# Fitting a minibinder to a bacterial nucleic acid-binding protein

How do you cover an oily surface without stranding the polar groups scattered across it? That was the problem posed by this site on a bacterial nucleic acid-binding protein, where aromatic and aliphatic side chains lay among arginines, glutamines and serines. Every structure and every effect on binding described here was computed, not measured.

Here is the target: MQKLFIDSSYFIALQLRNEQNHQVALSHWQGLDRSQCFVTTSFIFDEVVTFFNSRGFHSVAVSWGDRLLQSQKLELIEVDDQLFIDGWNYFKRYSDKSFSLTDCISFAVMKRLGLEIALTFDHHFLQAGFSKLP

And here is the starting binder, a helical miniprotein of 68 residues: MKFTEEEVMFLYSIAFEFMLDGDDLSELYRLIDKNDDEGVYELLMKYVKDDESEASELKRFREKRRRR

Modelled complex:
Amino acid sequence: MQKLFIDSSYFIALQLRNEQNHQVALSHWQGLDRSQCFVTTSFIFDEVVTFFNSRGFHSVAVSWGDRLLQSQKLELIEVDDQLFIDGWNYFKRYSDKSFSLTDCISFAVMKRLGLEIALTFDHHFLQAGFSKLP
Amino acid sequence: MKFTEEEVMFLYSIAFEFMLDGDDLSELYRLIDKNDDEGVYELLMKYVKDDESEASELKRFREKRRRR
């Protein structure tokens, strides 16, 4: 079973009941096979933790972060020098796509690992040539 | 007593980590909306019982709720 990449929008939507995409994320999560494994990056981790903390949910940010770091089903890719440079080159190449650097690092990780599908609500993944769910 | 937003987010983080099946996830939603403390505890304990750290954390959450 291929691993699925997860970006910030999916994590946040799943965690917050008042998020616009909460019900869609929840329904998709409910349909996943229990053996499914996932990938994310240290930059996505930073973005989600920072988001929760900035909204006044420091204890949630800590709890979410600790659970993610301990997960047996989710691989956290530390963005090393080569991934950072690969993402930076991606960012420079696609000036007309409005990709963030974090997006481009995600794309670099997906290409390195041969991942085809991202769990996301961000259309940039489609524009970069990946598939998205939901 | 109603679950606070922070408490709901905590419960959902357990549901995410332990990948509750669709029926149990729907049931968790219902129990939270009905403020059913013991139902929430019993449901989630089914998943976390063999993880000593998580079981202890859920027990502390339950006790904290009872003190309110």
């Amino acid at each position: 079973m291929q691993k699925l990449f997860i970006d910030s929008s999916y994590f946040i939507a799943l965690q917050l009941r008042n998020e616009q995409n909460h019900q869609v994320a929840l329904s998709h999560w409910q349909g996943l096979d229990r053996s499914q494994c996932f990938v994310t990056t240290s930059f996505i981790f930073d973005e989600v933790v920072t988001f929760f903390n900035s909204r006044g949910f420091h204890s949630v940010a800590v709890s979410w972060g600790d659970r993610l770091l301990q997960s047996q089903k989710l691989e956290l890719i530390e963005v090393d020098d080569q991934l950072f440079i690969d993402g930076w080159n991606y960012f420079k190449r696609y000036s007309d796509k409005s990709f963030s650097l974090t997006d481009c690092i995600s794309f670099a990780v997906m290409k390195r690992l041969g991942l085809e599908i991202a769990l996301t609500f961000d259309h940039h993944f489609l524009q970069a040539g990946f598939s998205k769910l939901p | 007593m109603k679950f606070t937003e922070e408490e709901v987010m905590f419960l959902y983080s357990i549901a995410f980590e332990f990948m509750l099946d669709g029926d149990d996830l729907s049931e968790l939603y219902r129990l939270i909306d009905k403020n059913d403390d013991e139902g929430v505890y019993e449901l989630l304990m089914k998943y976390v019982k063999d993880d000593e750290s998580e079981a202890s954390e859920l027990k502390r959450f339950r006790e904290k709720r009872r003190r309110r």

This design served as the first lead, and each mutant was built on the current lead and compared with it.

## I14V

With I14V, the binder was predicted to grip the target about as well as before. Isoleucine, in the binder's first helix, only grazed target R67, and so did valine. The missing methyl group apparently mattered little, and the starting design stayed.

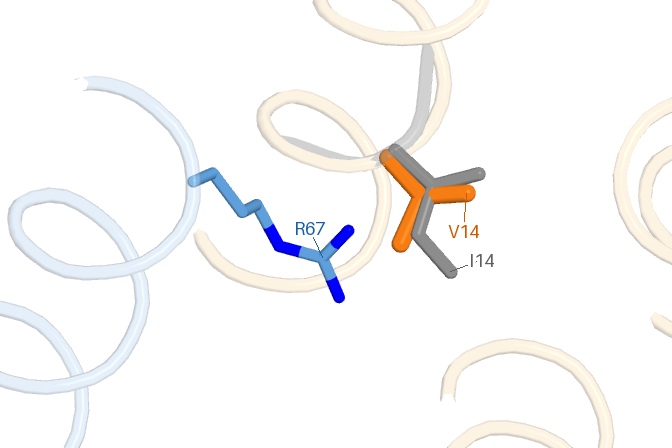
I14V beside target R67, with the old side chain in gray, the new in orange and the target's residues in blue. Here and below, any dashes link polar atoms that lie close in one sampled model; the text follows the consensus of the predictions, so the two can differ.

## S13I

The S13I mutant looked like a better binder than the current lead in the prediction. Serine, also in the first helix, had hydrogen-bonded to target R67. Isoleucine gave up that bond and nestled against target S63, W64 and R67. Backbone hydrogen bonds to target Q15 and Q30 disappeared elsewhere, but burying nonpolar surface beside a tryptophan probably outweighed the losses. This mutant became the lead.

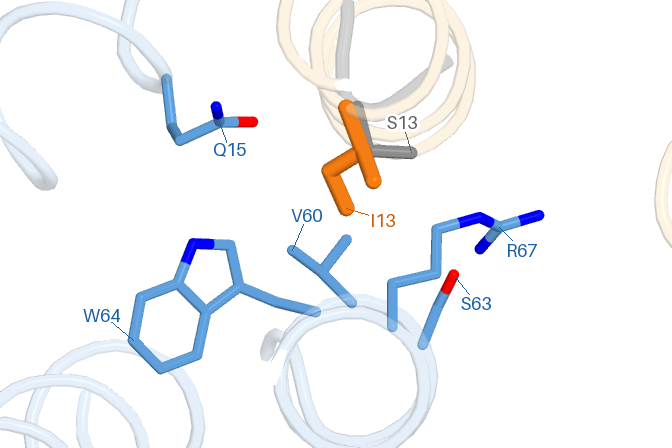
S13I among target Q15, V60, S63, W64 and R67.

## Y12S, F18Q and Y29E

With Y12S, F18Q and Y29E in place, the binder was predicted to underperform the current lead. Binder Y12 had rested on target R17 and H22, whereas serine merely brushed target Q15. Binder Q18 made a backbone hydrogen bond to target R34, which phenylalanine had hardly reached. In the second helix, binder E29 formed a salt bridge to target R17, replacing tyrosine's contacts with target R17, H22 and L26. The new polar bonds may not have repaid the lost aromatic surface, though no single substitution could be blamed. None was kept.

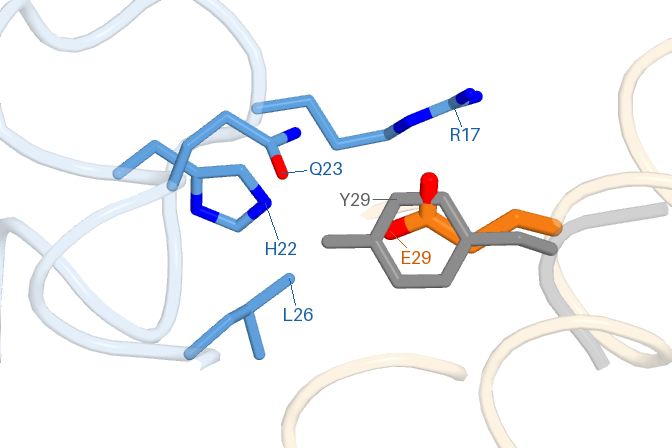
Y29E with target R17, H22, Q23 and L26.

## M19Q, G22N and E54A

With M19Q, G22N and E54A, modelled engagement with the target intensified greatly. In the loop after the binder's first helix, methionine had lain against target W29, R34 and K73. Glutamine kept the contact and backbone bond with R34 and added a hydrogen bond to the backbone of target L32. Binder N22 hydrogen-bonded to target Q30, which glycine had scarcely touched, while A54, in the fourth helix, surrendered a salt bridge to target R67.

Nearby, binder F16 and L20 gained backbone bonds to target W29 and Q30. The amides plausibly helped seat the loop, but the credit belonged to the set, and all three were carried forward.

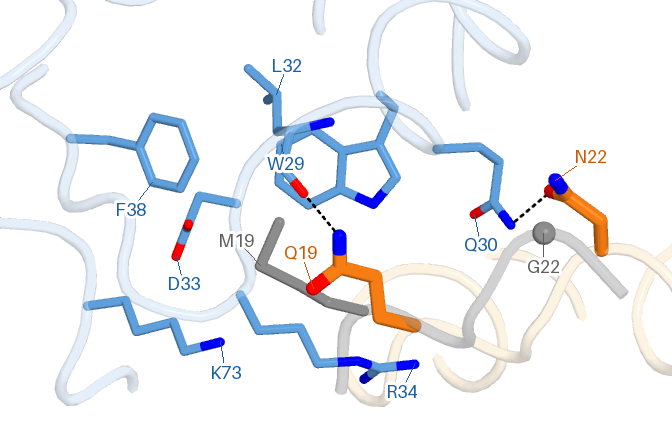
M19Q and G22N near target W29, Q30, L32, R34 and K73.

## F10I

With F10I, the binder was predicted to grip the target far better. Phenylalanine, in the first helix, had only skimmed target V60 and S63, yet the smaller isoleucine fitted against both and against target S59. A compact, branched side chain probably suited this stretch of target helix better than a flat ring. Farther away, binder S53 gained contact with target Q70. This mutant took over as lead.

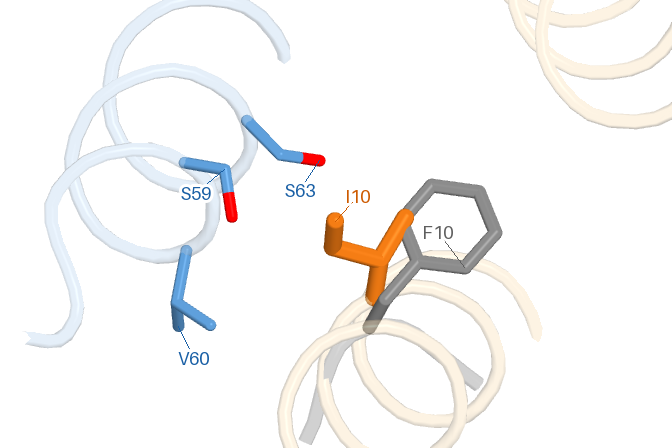
F10I against target S59, V60 and S63.

## E17R, Q19W and N22T

The mutant carrying E17R, Q19W and N22T looked like a far worse binder than the current lead in the model. Arginine at binder position 17 still touched target R67, but a salt bridge had become a meeting of like charges. Binder W19 spread across target W29, L32, R34 and F38 while losing glutamine's hydrogen bonds. Binder T22 kept the bond to target Q30. Repulsion and the lost loop bonds were both plausible causes, and the set was dropped.

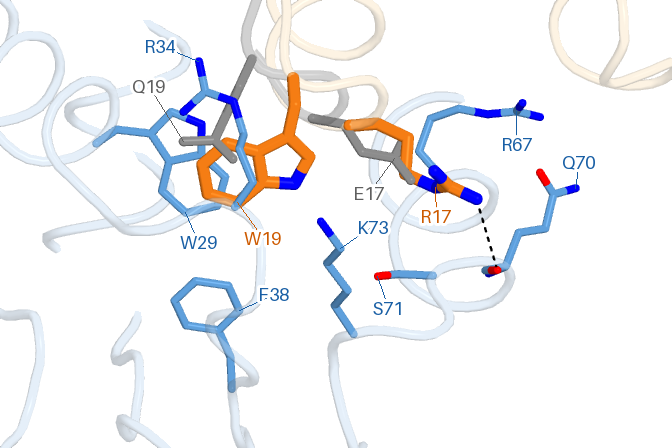
Q19W and E17R with target W29, R34, F38, R67 and S71.

## I10F, Q19M and A54E

With I10F, Q19M and A54E in place, the binder fell far short of the current lead in predicted binding. All three restored starting residues. Binder F10 only grazed target S63, and M19 touched target R34 without glutamine's hydrogen bonds. Binder E54 regained its salt bridge to target R67, which was evidently not enough. Undoing F10I could have explained much of the drop, although it was not isolated here. The lead stood.

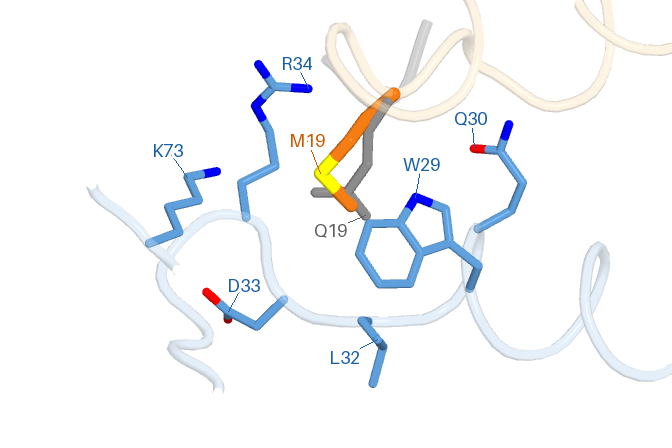
Q19M near target W29, L32, R34 and K73.

## V8T

With V8T, computed engagement with the target remained steady. Valine, in the binder's first helix, had been at the fringe of target R17, and threonine made no lasting contact. There seemed to be little at stake here, and V8 was retained.

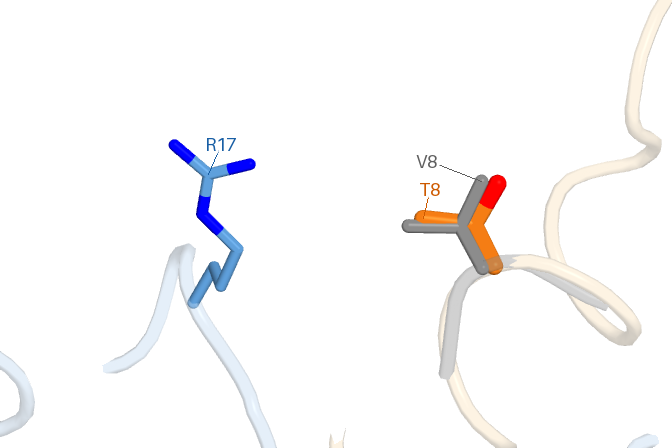
V8T beside target R17.

## Y47Q

With Y47Q, the predicted grip was about the same. Tyrosine, in the binder's third helix, had only brushed target R34, and glutamine found no stable partner on the target. The ring probably contributed little, and the lead was unchanged.

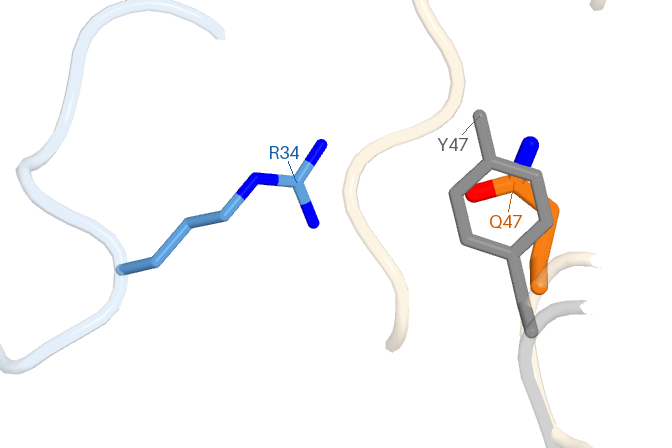
Y47Q beside target R34.

## E6W

The E6W mutant looked like a far worse binder than the current lead in the calculation. Early in the binder's first helix, glutamate had lain along target F57 and V60 while hydrogen-bonding to target S59. Tryptophan kept only a contact with S59, without the bond. The spot seemed to need a slender side chain with a polar tip, so E6 stayed.

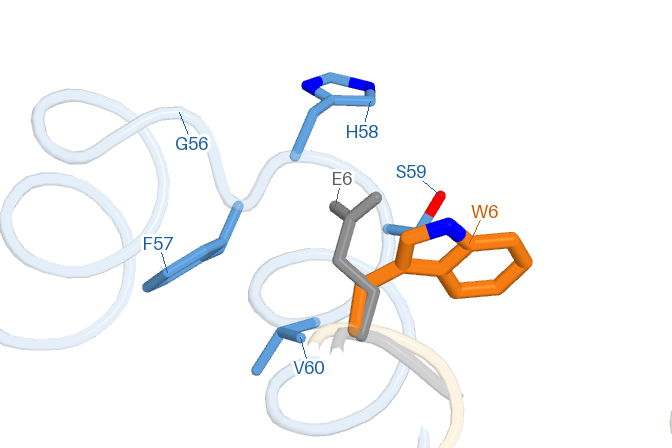
E6W with target F57, S59 and V60.

## E6F

With E6F in place, the binder was predicted to underperform the current lead by a wide margin. The complex could not be modelled reliably, so there were no new contacts to interpret. Phenylalanine could not have supplied glutamate's hydrogen bond to target S59, and a ring may again have fitted poorly. It was discarded.

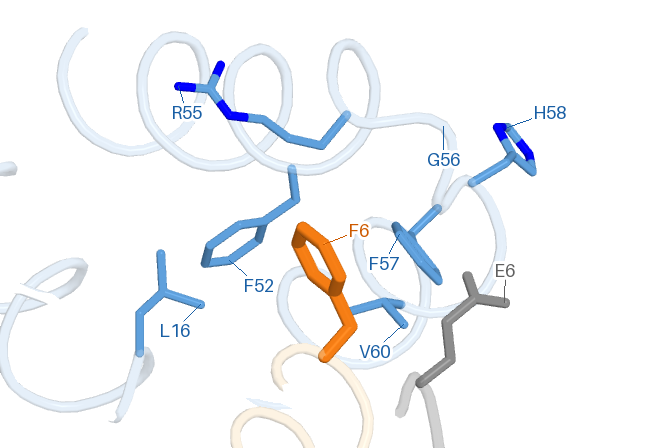
E6F near target F52, F57 and V60.

## E57V

With E57V, predicted engagement with the target faded. Glutamate, in the binder's fourth helix, had formed a salt bridge with target R67, which valine hardly reached. Losing that charge pair was the likely cost, and the binder kept E57.

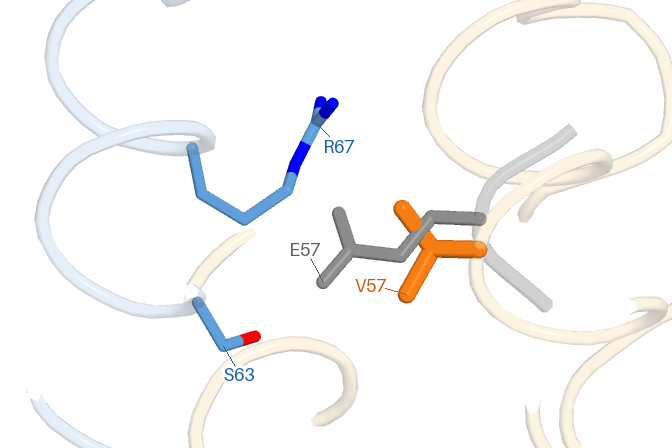
E57V with target S63 and R67.

## I13M

With I13M, the binder was predicted to grip far worse. Methionine kept isoleucine's contacts with target S63, W64 and R67 and even extended to target Q15 and V60. But binder I10 lost its hold on target S59 and S63. Perhaps the longer side chain shifted the helix, spoiling its neighbor's fit. The binder kept I13.

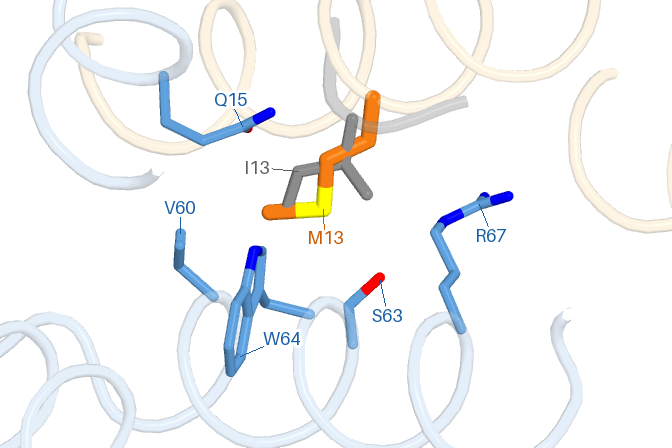
I13M among target Q15, V60, S63, W64 and R67.

## E5I

The E5I mutant looked like neither a better nor a worse binder than the current lead in the model. Glutamate, near the start of the binder's first helix, had leaned on target F57, while isoleucine just skimmed it. That contact appeared dispensable, and the substitution was not adopted.

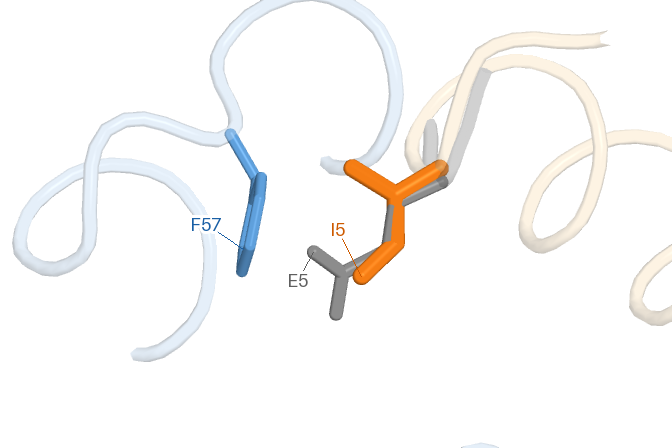
E5I beside target F57.

## I10Y

With I10Y in place, the binder was predicted to trail the current lead badly. Tyrosine traded isoleucine's fit against target S59, V60 and S63 for a glancing touch on S63, and binder Q19 lost its contacts with target W29. As with phenylalanine, an aromatic ring seemed the wrong shape for this spot, so I10 remained.

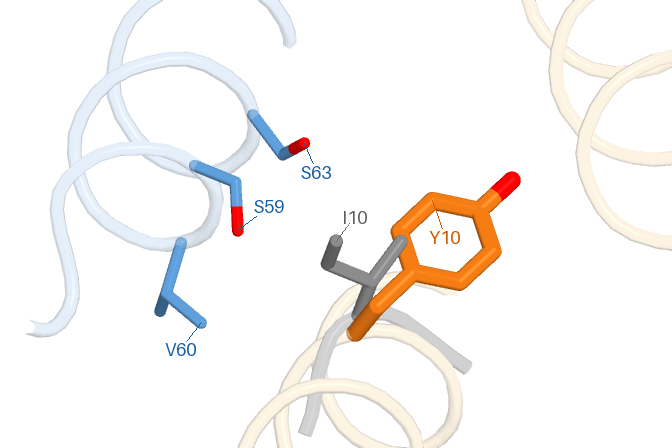
I10Y against target S59, V60 and S63.

## Y12T, I13D and L20V

With Y12T, I13D and L20V, computed engagement fell away sharply, and no trustworthy arrangement of the complex emerged. In the lead, binder Y12 had hydrogen-bonded to target R17, I13 had sat against target S63, W64 and R67, and the L20 backbone had bonded to target Q30. Placing aspartate's charge beside target W64 was a reasonable suspect, but the effects could not be separated. All three were rejected.

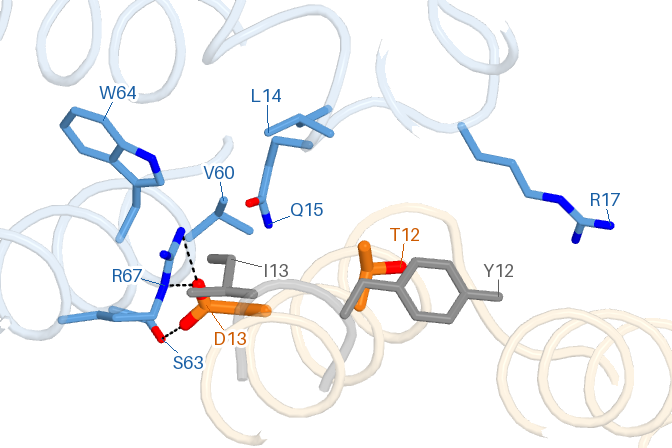
I13D and Y12T near target R17, S63, W64 and R67.

## E17D

With E17D, the predicted grip was worse. Aspartate preserved the salt bridge from the binder's first helix to target R67, but no longer lay along the arginine as glutamate had. That suggested length mattered as well as charge, and E17 stayed.

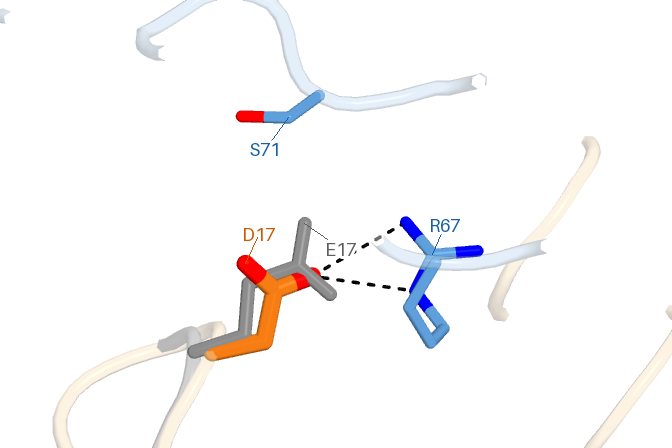
E17D with target R67 and S71.

## E57P

The E57P mutant looked like a far worse binder than the current lead in the prediction. Proline touched target R67 but, like valine, could not form the salt bridge. Binder I10 and F16 also lost contacts with the target. Proline lacks the backbone NH that a helix uses, so distortion of the fourth helix may have added to the penalty. It was not kept.

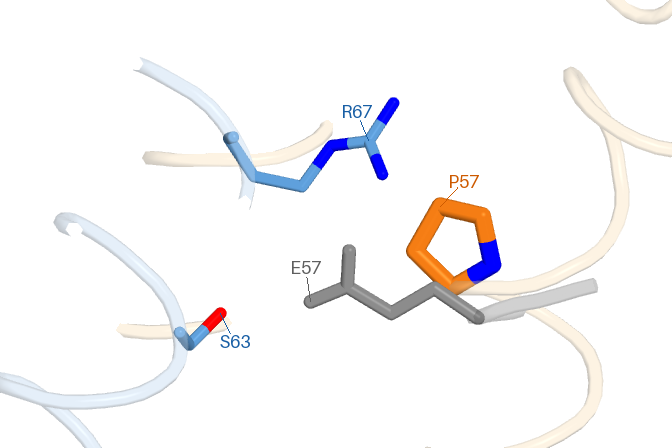
E57P with target S63 and R67.

## Y29V

With Y29V in place, the binder matched the current lead in predicted binding. By this stage, the tyrosine in the binder's second helix only grazed target L26, and valine made no persistent contact. Binder Y12 lost its hydrogen bond to target R17 at no evident cost. The lead stayed as it was.

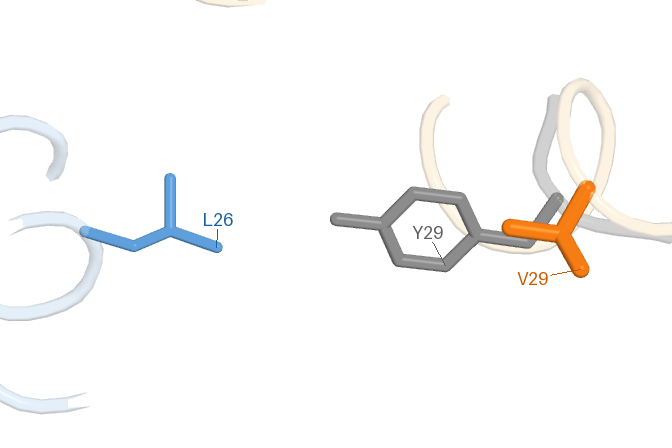
Y29V beside target L26.

## What this target wants from a binder

The best design overall carried F10I, S13I, M19Q, G22N and E54A. It was predicted to bind far better than the starting design, with a confidently modelled interface.

Its sequence was: MKFTEEEVMILYIIAFEFQLDNDDLSELYRLIDKNDDEGVYELLMKYVKDDESAASELKRFREKRRRR

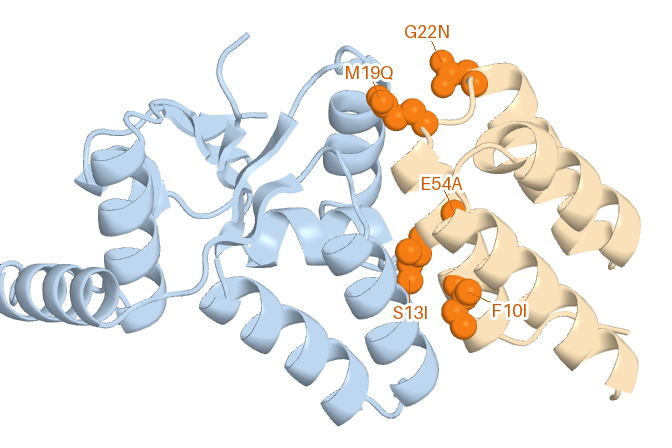
The whole final complex, with the target in pale blue, the binder in pale orange and the side chains that differ from the start as orange spheres.

The predictions favored compact, branched hydrophobic side chains on the binder's first helix: I10 against target S59, V60 and S63, and I13 against target S63, W64 and R67. Binder M9 and F16 supplied further nonpolar contact, though neither was varied.

Around that core, they favored polar side chains with the right reach: glutamate at binder position 6 for target S59, and at positions 17 and 57 for target R67. Binder Q19 and N22 hydrogen-bonded to the target around W29 to L32, but were favored only as a set with A54. Binder positions 5, 8, 14, 29 and 47 tolerated the single substitutions tried.

The predictions argued against aromatic rings at binder positions 6 and 10, methionine at 13, a shorter acid at 17, and loss of the charge at 57, especially to proline. On this surface, they rewarded a side chain that fitted its spot over one that simply touched more of the target.